# Designing a minibinder for a Micromonospora SMI1 / KNR4 family protein

The target is an SMI1 / KNR4 family protein from an unclassified Micromonospora.

Target sequence: MLSGELVERLEKAVGRYGAGIPSPPAETVAALATVGVLPTPDYVEFVARFGGCYVGMPVYGLRNSHLLEAVSCVDLTLRYRRDGWPGTGTGLVIAIDGTGDPIVLDADGVIRRPEHDSATSTVLAPSFHALLDRYVDDWAG

Starting binder: MSKNMRYLFEGFRGTVAFLLRLLAHNIEKGEDVEEALSKFQEQLKKERRKFIKKKRRIKKAEAKAQ

Co-folded model of the target and the binder:
Amino acid sequence: MLSGELVERLEKAVGRYGAGIPSPPAETVAALATVGVLPTPDYVEFVARFGGCYVGMPVYGLRNSHLLEAVSCVDLTLRYRRDGWPGTGTGLVIAIDGTGDPIVLDADGVIRRPEHDSATSTVLAPSFHALLDRYVDDWAG
Amino acid sequence: MSKNMRYLFEGFRGTVAFLLRLLAHNIEKGEDVEEALSKFQEQLKKERRKFIKKKRRIKKAEAKAQ
Repeated sequence: MLSGELVERLEKAVGRYGAGIPSPPAETVAALATVGVLPTPDYVEFVARFGGCYVGMPVYGLRNSHLLEAVSCVDLTLRYRRDGWPGTGTGLVIAIDGTGDPIVLDADGVIRRPEHDSATSTVLAPSFHALLDRYVDDWAG
Repeated sequence: MSKNMRYLFEGFRGTVAFLLRLLAHNIEKGEDVEEALSKFQEQLKKERRKFIKKKRRIKKAEAKAQ
């Protein structure tokens, strides 16, 4: 679940940058099941409220705002898995960092960035909620 | 170009395209143009530093592997 304080900050960012197309929780659960992912409640709530959008960082959902590439988180996940990218086999790709490495919501709820040029992954946040909290004010310009 | 280098360039291309869309959005929404340009330049500089650092790391790793 997203905290009320974080939702207020997200709404400010979304008001400034635009929402994507919200996806009902059942649709999100069904879509993610096609890639073997059981999503965490905070990600499901985010997509239900805002769709994929820029909130200090681009966050991909099923249908995204015009600021983001028109590719779903499911399609992103399939793309990285087809490329054989380490660390993408069981989680959901929800963002792409500035150098092309995916940002993955893993099955344990932890947010990781597996790099294509090394055997290691970086933990970016202990949860999706924490990831959003870290970034939502980053580029409030 | 190697697979890892191609991924890096594609990632940076996507990032620059995103920053350009964000700049256009901010200007169209009435942000001061000079301020919007300054924010864009700051973020682009930040992302370019990341790109250069990773490019060097990939080149070093590929030279070592020969």

All structures and outcomes here are model predictions, with no experimental test behind them.

## 1. Gly11Asn + Leu22Phe

Gly11Asn + Leu22Phe comes out far behind the starting design in the prediction. In the starting binder's first helix, Gly11 grazes the target's Gly98–Gly100 stretch and Leu22 rests against target Tyr17 and Tyr54. The mutant cannot be placed reliably, so crowding by either larger side chain is only a guess.

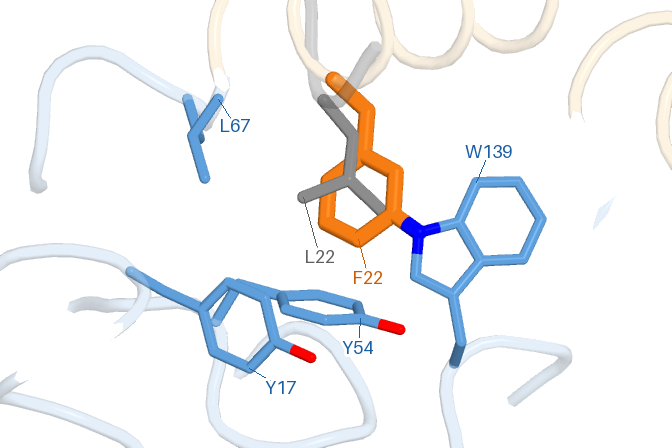
Leu22Phe beside target Tyr17, Tyr54, Leu67 and Trp139, with the old side chain gray, the new one orange and target residues blue. These views use one predicted model apiece and draw its polar contacts as dashes; a bond that most other predictions lack is treated as absent in the text.

## 2. Phe40Leu + Glu47His

With Phe40Leu + Glu47His, both in the second helix, the binder comes out behind. Position 40 makes no lasting target contact either way, and position 47 still only brushes target Gly98. Binder Lys54 loses its salt bridge to target Glu115, but the mutated residues' own contacts do not explain the result.

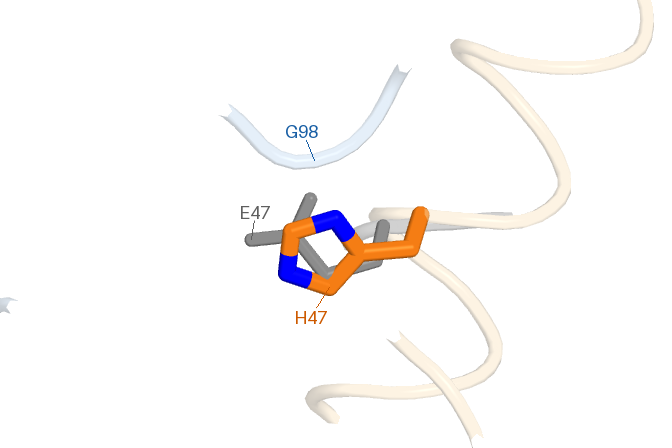
Glu47His near target Gly98.

## 3. Lys3Tyr + Lys54His

The prediction puts Lys3Tyr + Lys54His far behind. Tyr3 leans on target Asp83, which lysine hardly reached. His54 stays against target Thr99 but gives up lysine's salt bridges to Asp101, Glu115 and Asp117. A shorter, mostly neutral histidine probably suits this acidic patch poorly, though the mutations are not tested apart.

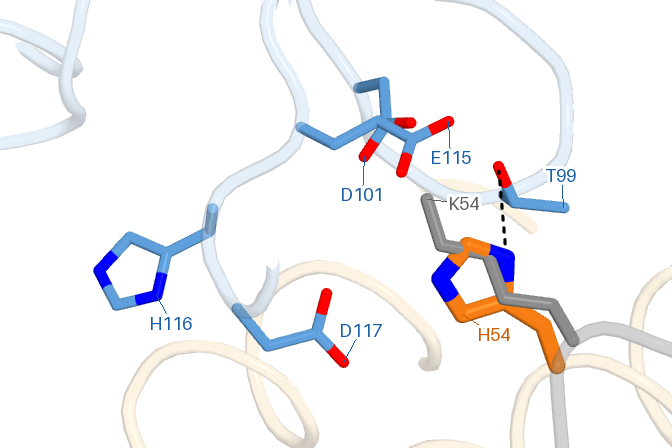
Lys54His with target Thr99, Asp101, Glu115 and Asp117.

## 4. Leu8Ala + Gly11Asp

Leu8Ala + Gly11Asp also falls far behind, and no dependable complex emerges. Alanine removes most of the side chain that lay against target Thr99, while aspartate brings bulk and charge close to the Gly98–Gly100 stretch. Either could be responsible.

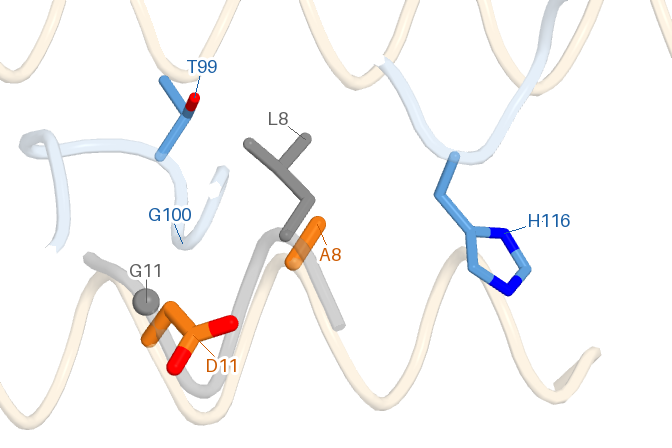
Leu8Ala and Gly11Asp near target Thr99 and Gly100.

## 5. Asn4Phe + Leu8Pro

Asn4Phe + Leu8Pro comes out behind. Phe4 keeps asparagine's contact with target His116 and trades Asp117 for Asp83 and Trp85. Pro8 nearly lets go of target Thr99, and binder Thr15 loses its hydrogen bond to the backbone of target Gly98. Proline this far into a helix may distort it enough to outweigh the new packing.

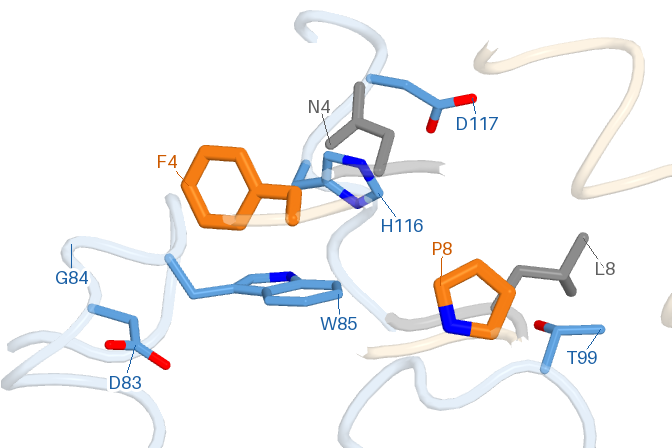
Asn4Phe and Leu8Pro with target Asp83, Trp85, Thr99 and His116.

## 6. Gly11His + Phe51Met

Gly11His + Phe51Met lands far behind in the prediction. Position 51 remains only marginally in touch with target Thr99, while His11 presses on target Gly100. Binder Asn4, Phe18 and Lys54 lose their contacts with target His116, Pro58 and Glu115, respectively. Such scattered losses suggest that the new ring shifts the whole binder.

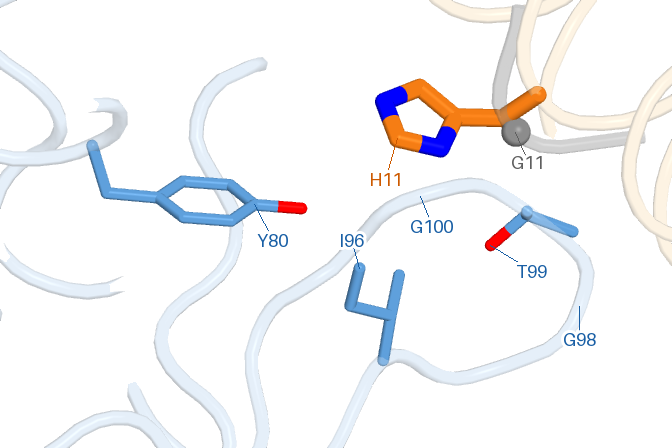
Gly11His beside target Gly98, Thr99 and Gly100.

## 7. Asn4Leu + Leu22Val

Asn4Leu + Leu22Val comes out about level, so the starting design remains the best design so far. Leu4 adds a hydrophobic contact with target Trp85, while the shorter Val22 keeps target Tyr17 but loses Tyr54. Gain and loss may cancel, or both may matter little.

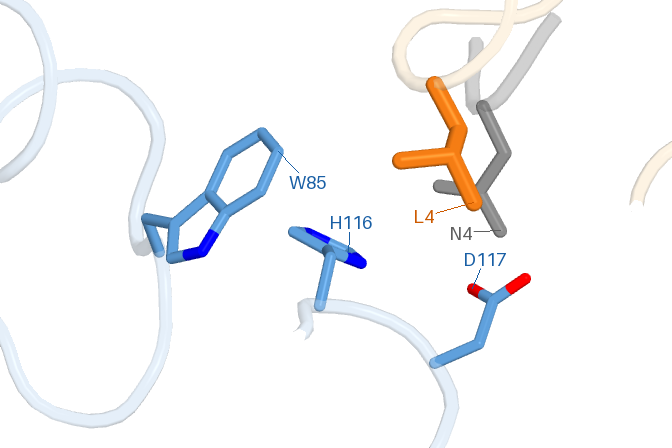
Asn4Leu with target Trp85, His116 and Asp117.

## 8. Arg21Met + Phe51Arg

The Arg21Met + Phe51Arg mutant finishes far behind. Met21, in the first helix, still lies against target Leu67 but cannot donate arginine's hydrogen bond to that residue's backbone. Arg51, like phenylalanine, scarcely reaches target Thr99. The missing bond is a plausible cost, although replacing Phe51 could also unsettle the binder's fold.

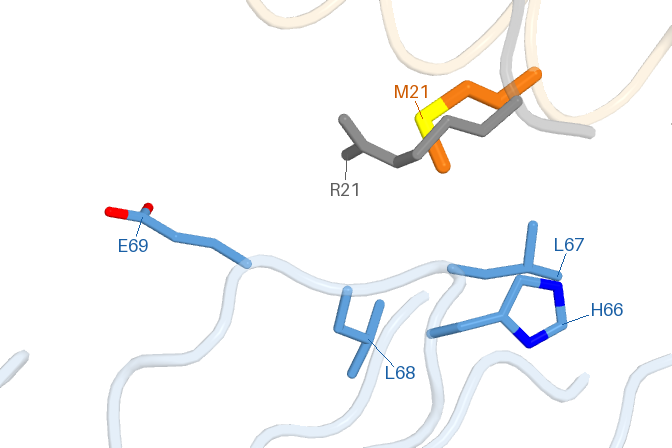
Arg21Met beside the target loop from His66 to Glu69.

## 9. Leu22Phe + Lys39Ala

Leu22Phe + Lys39Ala comes out behind. Phe22 adds target Leu67 and Trp139 to leucine's Tyr17 and Tyr54. Ala39 removes a positive charge near target Arg16, along with a contact to target Gly141. Both changes look reasonable, and the contacts offer little explanation beyond another loss of binder Lys54's bridge to target Glu115. The milder setback hints that Gly11Asn did much of the damage in mutant 1.

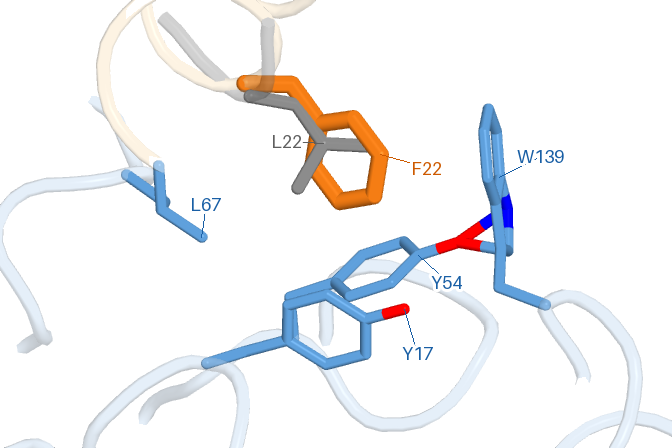
Leu22Phe among target Tyr17, Tyr54, Leu67 and Trp139.

## 10. Gly11Arg + Ile58His

In the prediction, Gly11Arg + Ile58His trails far behind. His58 meets target Asp117 as isoleucine did. Arg11 reaches target Ile96, Thr99 and Gly100 and forms a salt bridge with Glu69, but also approaches the positive Arg79. The binder again loses contacts with target Pro58 and Glu115, suggesting that making room for arginine costs more than it returns.

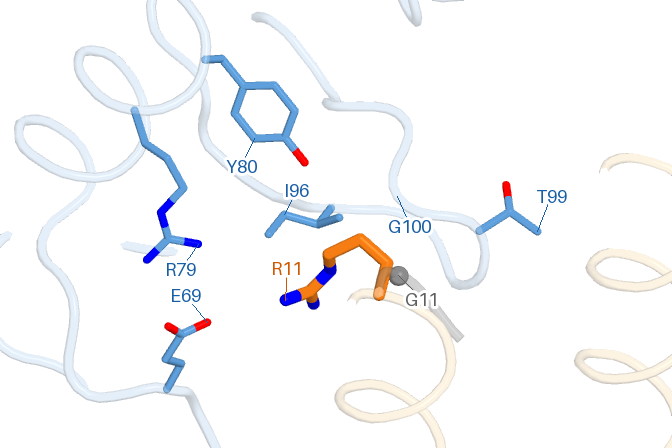
Gly11Arg with target Glu69, Arg79, Ile96, Thr99 and Gly100.

## 11. Gly11Ser + Glu31Met

Gly11Ser + Glu31Met comes out behind, though by less than the earlier mutants at position 11. Ser11 settles against target Thr99, and its small size may limit the disruption. Met31, in the loop between the binder's helices, gives up glutamate's salt bridge to target Arg16, which could also account for the setback.

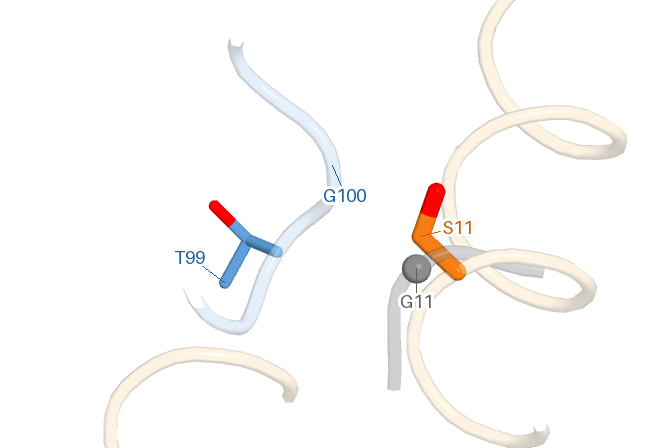
Gly11Ser near target Thr99 and Gly100.

## 12. Gly11Thr + Leu22Val

Gly11Thr + Leu22Val leaves the binder far behind. Thr11 pushes against target Thr99 and Gly100, Val22 keeps only target Tyr54, and binder Tyr7 loses its packing with target Asp83 and His116. Since Leu22Val was tolerated in mutant 7, the branched threonine in glycine's tight space is the likelier cause.

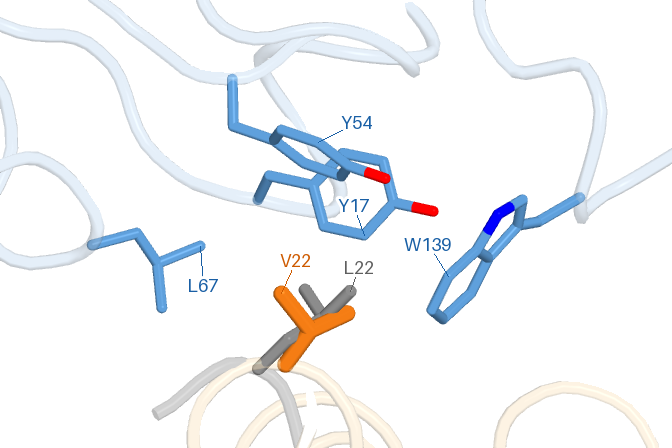
Leu22Val with target Tyr17, Tyr54, Leu67 and Trp139.

## 13. Thr15Met + Asn26Asp

Thr15Met + Asn26Asp comes out ahead in the prediction and becomes the best design so far. Both sit in the first helix. Met15 stays against target Gly98 without threonine's hydrogen bond, while the backbone of binder Phe12 now bonds to that of Gly98. Asp26 packs against and hydrogen-bonds to target Tyr17, which asparagine only skimmed, and its negative charge suits the neighboring Arg16. Either mutation may supply the gain, and both are carried forward.

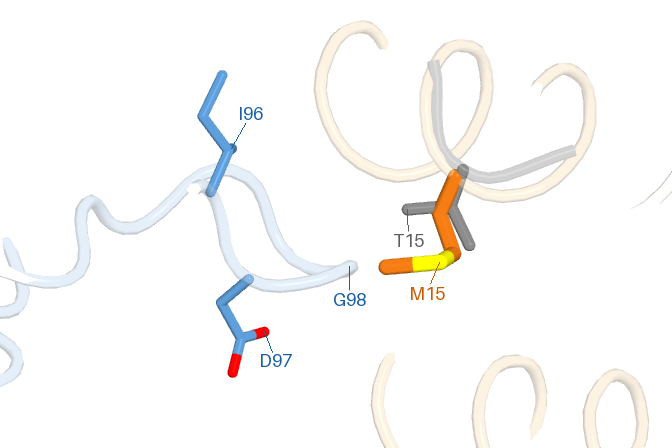
Thr15Met beside target Ile96, Asp97 and Gly98.

## 14. Lys3Val + Asn4Pro

Lys3Val + Asn4Pro comes out ahead of mutant 13, and both mutations join the best design so far. Where lysine just grazed target Asp83, Val3 lays a nonpolar surface against the rings of Trp85 and His116. Pro4 keeps the His116 contact, and proline is generally comfortable in a helix's first turn. Binder Arg6 gains a salt bridge to target Asp83, and binder Tyr7 leaves target His116 to hydrogen-bond with the backbone of Arg79. The pair seems to seat this end of the helix better.

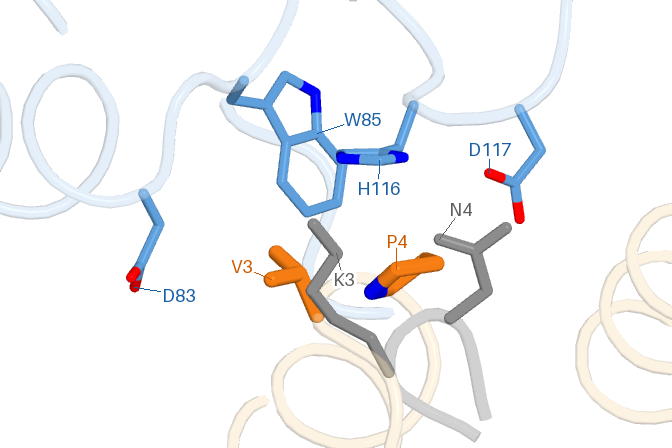
Lys3Val and Asn4Pro with target Asp83, Trp85, His116 and Asp117.

## 15. Asp26Met + Glu31Asp

Asp26Met + Glu31Asp comes out roughly even with mutant 14 and is not kept. Met26 exchanges aspartate's salt bridge to target Arg16 and hydrogen bond to Tyr17 for packing against both, plus Trp139. The shorter Asp31 loses glutamate's bridge to Arg16. Hydrophobic contact may be making up for the lost polar bonds.

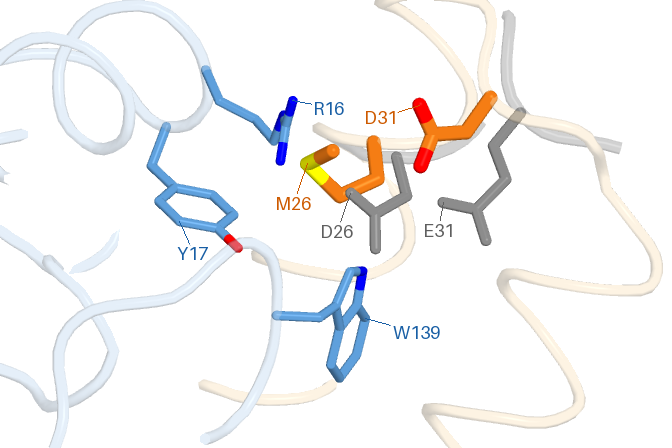
Asp26Met and Glu31Asp near target Arg16, Tyr17 and Trp139.

## 16. Arg21Tyr + Ile58Trp

Against mutant 14, Arg21Tyr + Ile58Trp comes out behind. Trp58 covers target His116 and Asp117, where isoleucine was by now hardly in contact. Tyr21 loses arginine's hydrogen bond to the backbone of target Leu67 and most of its packing there. Methionine lost the same bond in mutant 8, suggesting that it matters.

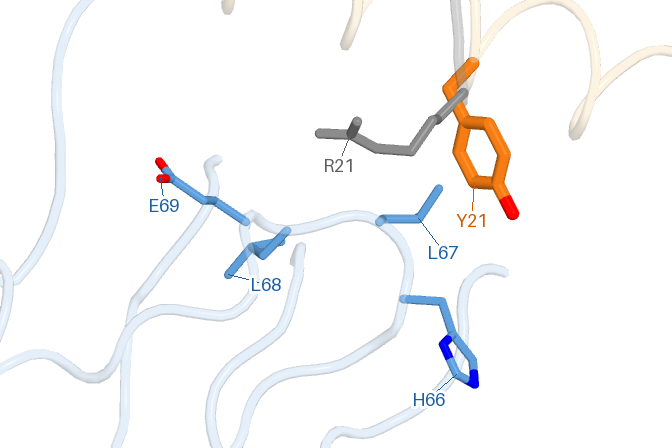
Arg21Tyr beside the target loop from His66 to Glu69.

## The final design

Mutant 14 is the best overall. With Lys3Val + Asn4Pro + Thr15Met + Asn26Asp, it comes out far ahead of the start, and its interface is predicted with confidence.

Final binder: MSVPMRYLFEGFRGMVAFLLRLLAHDIEKGEDVEEALSKFQEQLKKERRKFIKKKRRIKKAEAKAQ

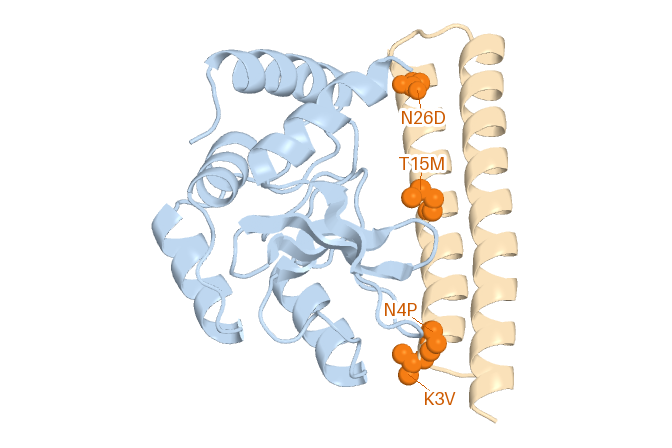
The final complex, with the target pale blue, the binder pale orange and side chains that differ from the start as orange spheres.

## What this target wants from a binder

The predictions favor a first helix lying close along the target's Gly98–Gly100 stretch, with glycine at binder position 11, flanked by Leu8, Phe12 and Met15. At the helix's start they favor compact nonpolar residues against target Trp85 and His116, with binder Arg6 and Tyr7 engaging target Asp83. Farther along, binder Phe18 and Leu22 supply hydrophobic packing around target Tyr54, and binder Arg21 donates a hydrogen bond to the backbone of target Leu67.

Acidic residues at binder positions 26 and 31 complement target Arg16, although methionine at 26 with aspartate at 31 does about as well. On the second helix, long positive side chains, Lys54 and Arg57, meet the acidic patch around target Asp101 and Glu115.

The predictions argue against any side chain tried at position 11, especially those larger than serine, and against shrinking Leu8 or making it proline. They also disfavor replacing Arg21 or Lys54, and extra contacts from a bulkier residue are no assurance of a gain. Because every mutation was made as part of a pair, these preferences for single positions remain inferences.